# Reading antibody swaps against an ankyrin repeat protein

The target is an ankyrin repeat domain-containing protein from Paenibacillaceae.

Target sequence: MNWLEISKSKDVEQVRAAIGVLDINEQDNRGRTPLMLFLTNRMPTEAIRCLLGSRPDLEVEDKLGDTALKKAVKFKQIEAIQLLIEHGVKLDAPLEFRPVPGTQRDVIRT

Starting antibody Fv, numbered sequentially along each chain: VH: QVQLQESGPGLVKPSQTLSLTCTVSGGSISSDLYSWSWIRQPPGKGLEWIGVISFGSSTLYSPSLKSRVSISWDTSKNQFSLKLSSVTPADTAVYYCARRDITGSNPGFDYWGQGTMVTVSS VL: QSALTQPPSVSGTPGQSVTISCAGANNDIGSSKSVSWYQQLPGTAPKLMIYKVSNRPSGIPDRFSGSKSGNTASLTISGLQAEDEADYYCASADVSTGWVFGTGTKLTVL

Predicted structure:
């Protein structure tokens, strides 16, 4: 079982087991980390908090240049954005929502 | 500097429970930064992972050993332990404890104990 | 759970390069899985040489390098030295099986 399969399971206990075994910064063929997959697949906030507790690299970019923060903004994951900020995510660039159509731009300034 | 040291009996009789302890110094085993594994190596053979314990007392065991293995920790003594029940001569091996960084910076087994030989013989 | 397949032995002369392969069954490596490599000198515990396919821990010489192509990972040792004579193991992890080590390769320096 890989991080993509875990991100679809919604199983927080499986996430805890995976953290002990798998690489939390592992990137798939699109450059996506587990954190990006959890955001894209709308994992429960507790699963995201669990993963963040192991201090993943928040600034890894996928092949499109997107970080986890950009994914969270794109998919309007407000609670995840708050968690990322609490865990020290970099806020030095404008953010915008990416779902099409009706996308609203959201700019976060420190 | 982190150091791991295995301890326990070097000789165990068949059908008994093998019990080993790994003492960790230079860092806390209760940290949410690391996971702690047991790995064994039969004489002249390759490495076999036994299982892991990590934060929240989360455990995972090798499917081939799962029915006989238990890993636990005593955070007040900074130790984690292996119990392997119903041993046979096939369980004769050098037993290692090892650490893994679970934060993703260096996700391999970066620190190992020196190993302890356990012989299962009547 | 199948071991990762390695050649039983390889040899080289001082100053040359050798490559040790590590092949998984059923695409066990070819996806996004991380691979690590361990050196075991006679009578000692294994030592981490490579993690995340190609990264070296601090203190590991750059003549040790790792790569992955398809379902095969490789460890390359350039500028071979007598002290490189050892057993070498690859390893990969999966949540359903845990850590799996390769079958091991004995490197002889001639």
């Amino acid at each position: 079982m890989n991080w993509l399969e875990i991100s679809k399971s919604k199983d927080v206990e499986q996430v805890r087991a995976a953290i002990g075994v798998l690489d939390i910064n592992e990137q798939d063929n699109r450059g996506r980390t587990p954190l990006m997959l959890f955001l894209t697949n709308r994992m429960p906030t507790e699963a995201i908090r669990c993963l963040l507790g192991s201090r993943p690299d928040l600034e890894v970019e996928d092949k499109l240049g997107d970080t986890a923060l950009k994914k969270a903004v794109k998919f309007k994951q407000i609670e995840a954005i708050q968690l990322l900020i609490e865990h020290g995510v970099k806020l030095d660039a404008p953010l915008e929502f990416r779902p099409v159509p009706g996308t609203q731009r959201d700019v976060i300034r420190t | 500097q982190v150091q791991l040291q295995e301890s326990g009996p070097g000789l165990v009789k068949p059908s008994q429970t093998l019990s080993l302890t790994c003492t960790v110094s230079g860092g806390s085993i209760s940290s949410d930064l690391y996971s702690w594994s047991w790995i064994r190596q039969p004489p002249g053979k390759g490495l076999e992972w036994i299982g892991v314990i990590s934060f929240g007392s989360s455990t995972l065991y090798s499917p081939s050993l799962k029915s006989r293995v238990s890993i636990s920790w005593d955070t007040s003594k900074n130790q984690f332990s292996l119990k392997l029940s119903s041993v046979t001569p096939a369980d004769t091996a050098v037993y290692y404890c090892a650490r893994r960084d679970i934060t993703g910076s260096n996700p391999g087994f970066d620190y190992w104990g020196q190993g302890t030989m356990v012989t299962v013989s009547s | 759970q199948s071991a990762l397949t390695q050649p039983p032995s390889v040899s080289g002369t001082p100053g040359q390069s050798v490559t040790i392969s590590c092949a998984g069954a059923n695409n066990d490596i070819g996806s996004s899985k991380s691979v690590s490599w361990y050196q075991q000198l006679p009578g000692t515990a294994p030592k981490l040489m490579i993690y995340k396919v190609s990264n070296r821990p601090s203190g590991i010489p750059d003549r040790f390098s790792g790569s992955k192509s398809g379902n095969t990972a490789s460890l390359t040792i350039s500028g071979l030295q007598a002290e490189d004579e050892a057993d070498y193991y690859c390893a990969s992890a999966d949540v359903s099986t845990g850590w799996v080590f390769g079958t091991g390769t004995k490197l002889t320096v001639l």

All structures and effects on binding here are a model's predictions, not measurements.

## 1. Light V95F

With light V95F, in CDR-L3, predicted binding is stronger. Valine touches target A18 and L22, while phenylalanine keeps those and reaches M1, I6, Q14 and A17. The ring appears to cover a largely nonpolar patch that valine is too small to fill. Elsewhere, heavy S58 gains a hydrogen bond to the target A17 backbone, and light S32 and K33 lose contacts with target E26. This candidate becomes the best design so far.

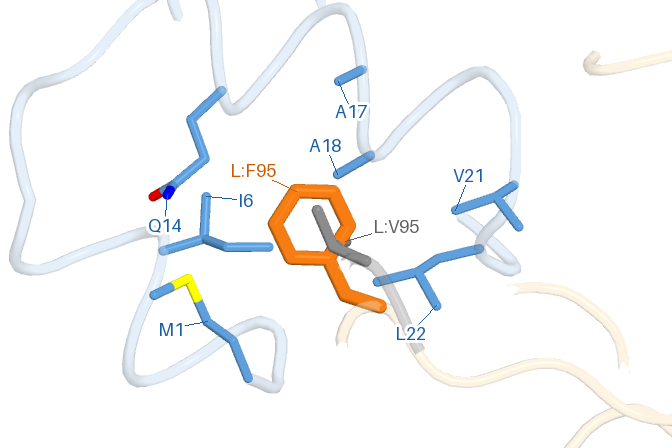
Light V95F, with the old side chain gray, the new one orange, and target residues including M1, I6, A18 and L22 blue. Dashes in these pictures mark polar contacts in a single prediction; the discussion ignores those that don't recur across predictions.

## 2. Heavy L33Y/T103Y

Heavy L33Y/T103Y, in CDR-H1 and CDR-H3, is predicted to impair binding. Heavy 33 rests against target R55 before and after. At heavy 103, threonine only grazes target I24, S54 and R55, whereas tyrosine lies against R55. Aromatic rings often pair well with arginine, but two around the same side chain may crowd it. Neither swap is kept.

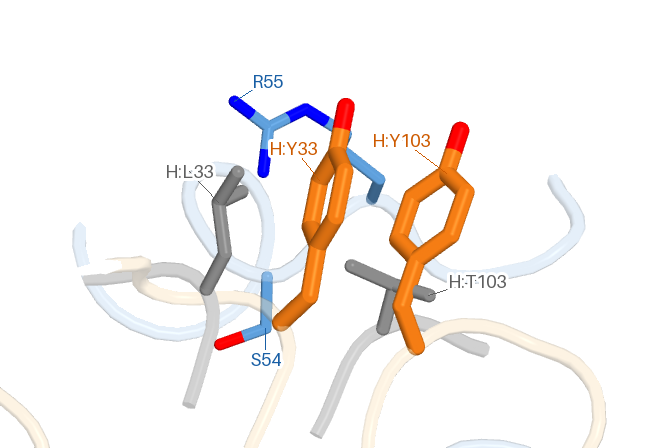
Heavy L33Y/T103Y beside target S54 and R55.

## 3. Heavy T103A and light A93V

Combining heavy T103A with light A93V, in CDR-L3, makes predicted binding much stronger. Alanine replaces threonine's glancing contacts, settling against target I24 and hydrogen-bonding through its backbone to N25. Light V93 extends its predecessor's contact with target V21 to L22.

Heavy I102 also reaches target I24, heavy D32 bonds through its backbone to target S54, and light K52 forms a salt bridge with target D23. Heavy G104 and light W99 lose their hydrogen bonds to target N25 and V21, respectively. Less bulk in one loop and more in the other may improve the fit, though the credit cannot be divided. Both swaps carry forward.

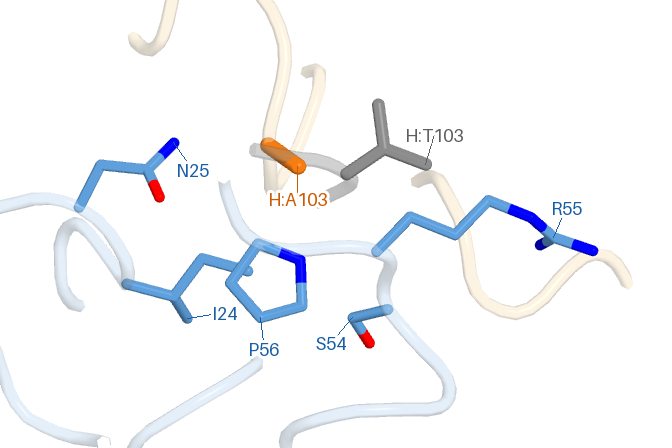
Heavy T103A near target I24, N25, S54 and R55.

## 4. Heavy R100Y

The candidate with heavy R100Y, in CDR-H3, is far less likely to bind, by the model. Arginine hydrogen-bonds to the backbone of target I19, G20 and L22. Tyrosine touches G20 and V21 but makes none of these bonds. Backbone carbonyls exposed at the end of a helix suit arginine's several donor groups, which probably explains why a ring is a poor substitute. Arginine stays.

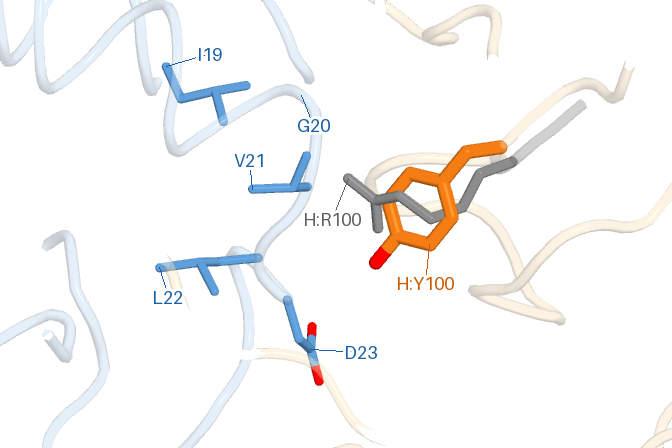
Heavy R100Y along the target stretch from I19 to D23.

## 5. Heavy S35N/V52L

For heavy S35N/V52L, in CDR-H1 and CDR-H2, the predicted effect is strongly negative. Serine had fitted against target G20 and hydrogen-bonded to its backbone, and valine had touched target V21. The model cannot place this candidate reliably, so the new contacts are unknown. Both swaps add bulk, perhaps where there is no room, and both are dropped.

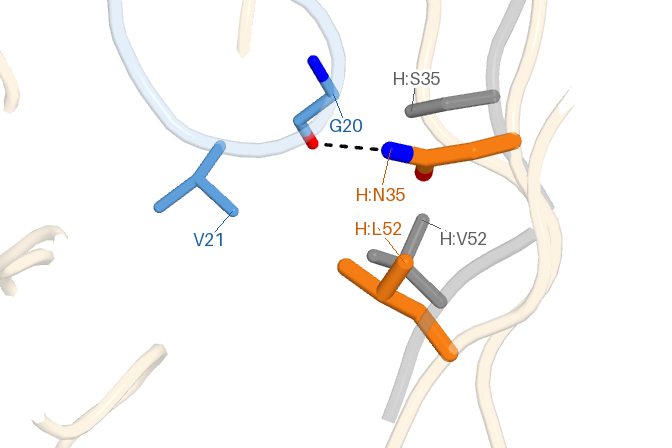
Heavy S35N/V52L with target G20 and V21.

## 6. Heavy S58N/L60P

Predicted binding is much weaker with the CDR-H2 pair heavy S58N/L60P. Asparagine stays against target R16 and touches A17, but hydrogen-bonds to the E13 backbone in place of A17's. Proline keeps leucine's contact with target V21 and adds A17. Light W99 regains its bond to target V21, while heavy F55 loses target I19. The longer side chain or the rigid proline may distort the loop. The pair is set aside.

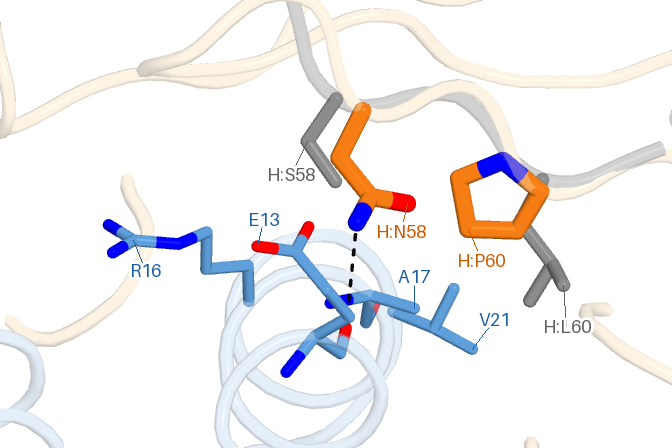
Heavy S58N/L60P near target E13, R16, A17 and V21.

## 7. Heavy S58L/A103T

Heavy S58L/A103T is predicted to impair binding severely. Leucine still touches target R16 but has no hydroxyl to bond with the A17 backbone. The restored threonine only brushes target I24 and S54, and the bond to N25 disappears. Heavy F55 and R100 lose their links to target I19, and heavy D32 its bond to target S54. Small gains at target G20 and D28 apparently do not compensate, and neither swap is retained.

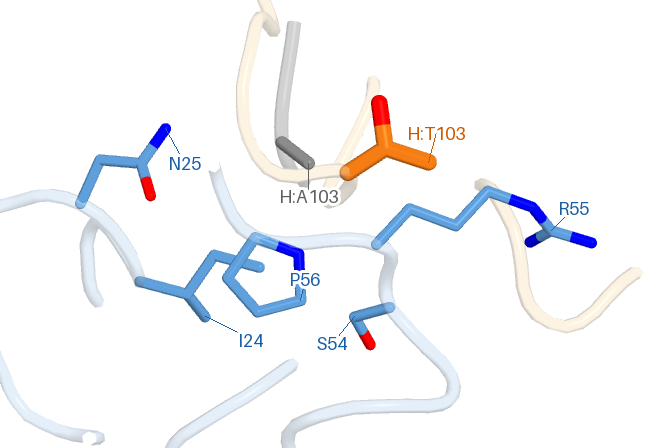
Heavy A103T beside target I24, N25 and S54.

## 8. Heavy I102A and light F95L

Heavy I102A, in CDR-H3, together with light F95L has a large negative predicted effect. Isoleucine had leaned on target I19 and I24, which alanine hardly reaches. Leucine retains target M1, I6, A17 and A18, but gives up Q14, L22 and the backbone hydrogen bond with M1. Each swap removes nonpolar contact, so either could be responsible. The best design so far is unchanged.

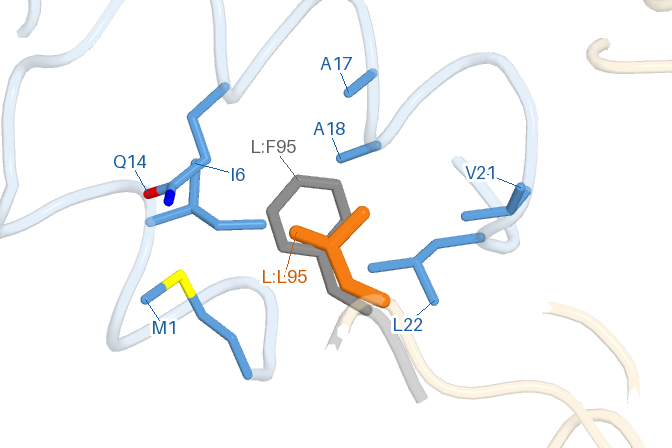
Light F95L among target M1, I6, Q14, A17, A18 and L22.

## 9. Heavy L33F and light S34A

Predicted binding is weaker with heavy L33F and light S34A, the latter in CDR-L1. Phenylalanine keeps leucine's contact with target R55 but loses S54. Light 34 has no lasting target contact as either serine or alanine. Given candidate 2 as well, a ring may fit heavy 33 less well than leucine, although neither candidate isolates that swap. Both original residues stay.

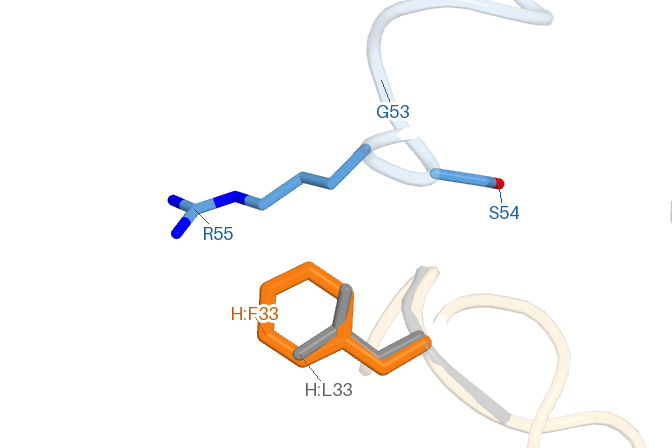
Heavy L33F next to target G53, S54 and R55.

## 10. Heavy F55D/S58Y

By the model, heavy F55D/S58Y, both in CDR-H2, leaves the antibody much less likely to bind. Aspartate loses phenylalanine's contact with target I19, a nonpolar side chain that offers nothing to a charge. Tyrosine hydrogen-bonds to target E13 and R16 but abandons serine's bond to the A17 backbone. New hydrogen bonds need not make up for what is lost, and the pair is discarded.

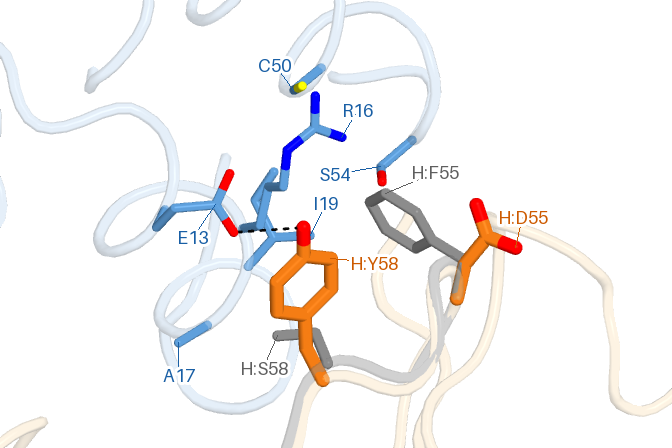
Heavy F55D/S58Y near target E13, R16, A17 and I19.

## 11. Heavy S35N/A103E

With heavy S35N/A103E, predicted binding weakens greatly. No dependable binding arrangement emerges, so it is unclear what replaces serine's bond to target G20 or alanine's contacts with I24 and N25. Heavy S35N is shared with candidate 5, which makes it a suspect, but a long, charged glutamate may also be hard to fit at heavy 103. Neither swap carries forward.

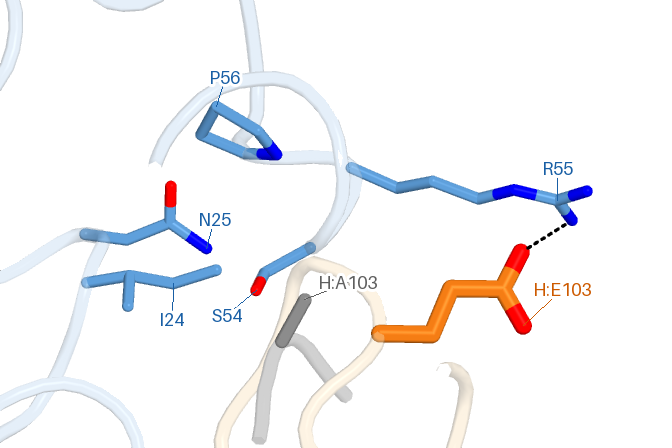
Heavy A103E with target I24, N25, S54 and R55.

## 12. Light S34H/D94V

Light S34H/D94V, in CDR-L1 and CDR-L3, is predicted to impair binding substantially. Histidine reaches target D23, where serine had no lasting contact. Valine cannot reproduce aspartate's hydrogen bond to the target M1 backbone and falls out of contact. Losing that polar anchor is a plausible cause, though histidine's bulk may contribute. The candidate is dropped.

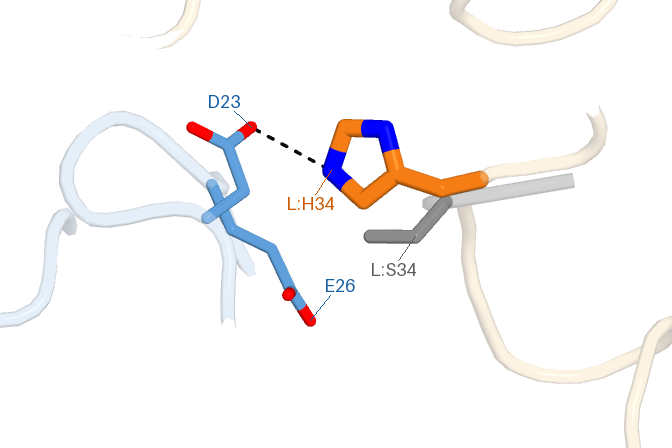
Light S34H near target D23 and E26.

## 13. Heavy F55I

Heavy F55I alone gives much weaker predicted binding. Phenylalanine touches target I19, but isoleucine finds no consistent partner. Being hydrophobic is apparently insufficient here, and the ring's reach or its support of the loop may matter. The loss of F55 could therefore also explain candidate 10. Phenylalanine stays.

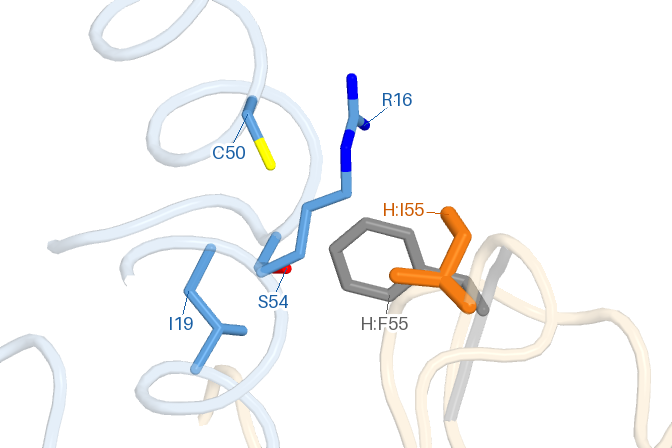
Heavy F55I with target R16, I19, C50 and S54.

## 14. Heavy D32S/A103G

For heavy D32S/A103G, in CDR-H1 and CDR-H3, the predicted effect is about neutral. Serine preserves aspartate's main-chain bond to target S54 and turns its contact with G53 into a hydrogen bond to that residue's backbone. Glycine only skims target I24, N25, S54 and R55, losing alanine's firmer hold. Both swaps may be tolerated, or a gain may cancel a loss. The best design so far stands.

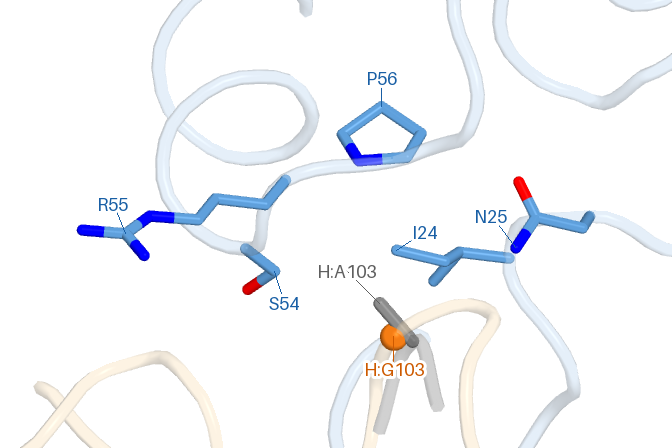
Heavy A103G alongside target I24, N25, S54 and R55.

## 15. Heavy D32N/L60V

Heavy D32N/L60V is predicted to improve binding. Asparagine removes a charge while keeping aspartate's contacts with target G53 and S54. Valine holds on to target V21 and adds A17. Light S96 and W99 gain hydrogen bonds to the backbone of target M1 and V21, respectively. The interface may sit more snugly, but proline at heavy 60 made the same contacts in candidate 6, so those alone do not explain the gain. Both swaps join the best design so far.

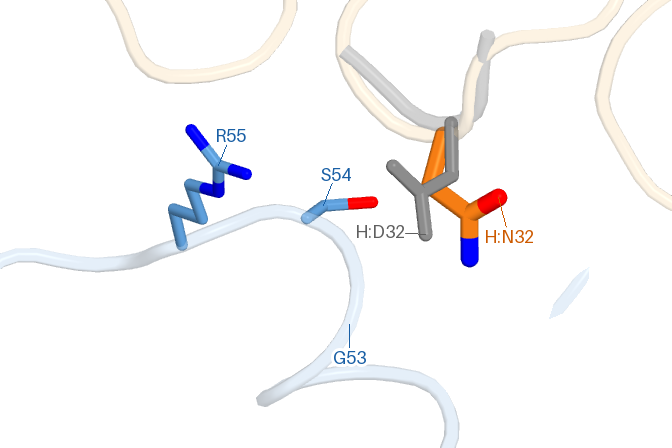
Heavy D32N beside target G53, S54 and R55.

## 16. Heavy N32P and light F95P

The predicted effect of heavy N32P with light F95P is negative. Heavy P32 preserves the contacts with target G53 and S54. Light P95 keeps the backbone bond with target M1 but loses all of the ring's packing, and light D94 and S96 lose their bonds to M1. The light swap is the likelier cause, though it is not tested alone. Neither is kept.

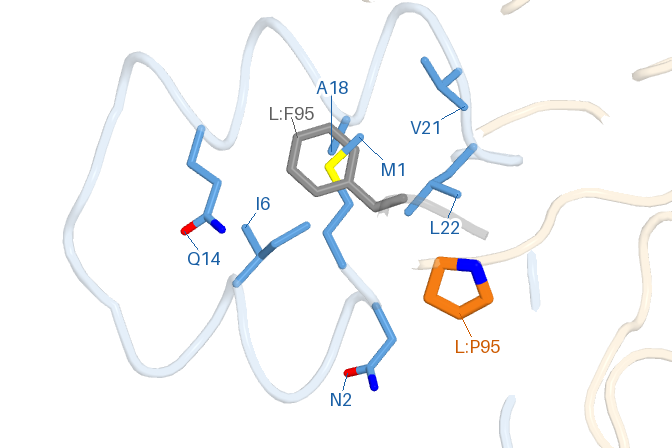
Light F95P facing target M1, I6, Q14, A18 and L22.

## What this target wants from a binder

The best design overall is candidate 15, carrying heavy D32N/L60V/T103A and light A93V/V95F. Its predicted binding is much stronger than the starting design's, and its interface is modelled with confidence.

Final sequence: VH: QVQLQESGPGLVKPSQTLSLTCTVSGGSISSNLYSWSWIRQPPGKGLEWIGVISFGSSTVYSPSLKSRVSISWDTSKNQFSLKLSSVTPADTAVYYCARRDIAGSNPGFDYWGQGTMVTVSS VL: QSALTQPPSVSGTPGQSVTISCAGANNDIGSSKSVSWYQQLPGTAPKLMIYKVSNRPSGIPDRFSGSKSGNTASLTISGLQAEDEADYYCASVDFSTGWVFGTGTKLTVL

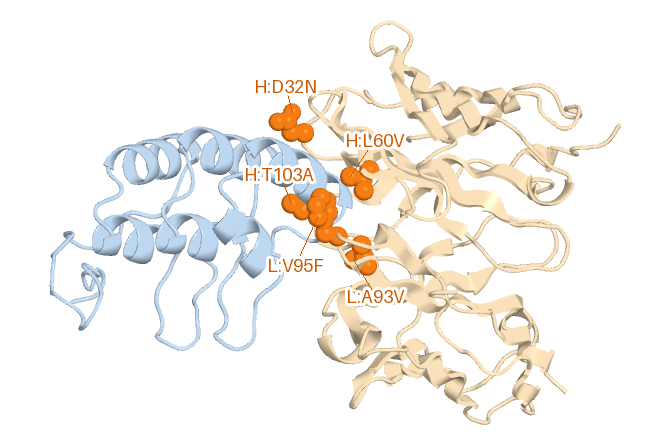
The final complex, with the target pale blue, the binder pale orange, and side chains that differ from the start as orange spheres.

The predictions favor an interface centered on target A17 to N25, flanked by M1 and by G53 to R55. Single swaps give the clearest evidence: phenylalanine at light 95 to cover the patch from target M1 to L22, arginine at heavy 100 to bond with the backbone from I19 to L22, and phenylalanine at heavy 55. The last may act partly through loop shape, since its I19 contact is not evident in the final model.

Paired swaps suggest small serines at heavy 35 and 58 for the target G20 and A17 backbone, and aspartate at light 94 for that of M1. They also favor aliphatic side chains: valines at heavy 60 and light 93 around target V21, isoleucine at heavy 102 against I19 and I24, and leucine at heavy 33 by S54 and R55. Heavy 103 seems best kept small, while heavy 32, which bonds through its backbone, appears more tolerant. Light K52 complements the charge of target D23.

The predictions argue against enlarging heavy 35, 58 or 103, placing rings at heavy 33, shrinking the nonpolar anchors, and trading hydrogen bonds to the target backbone for bulk.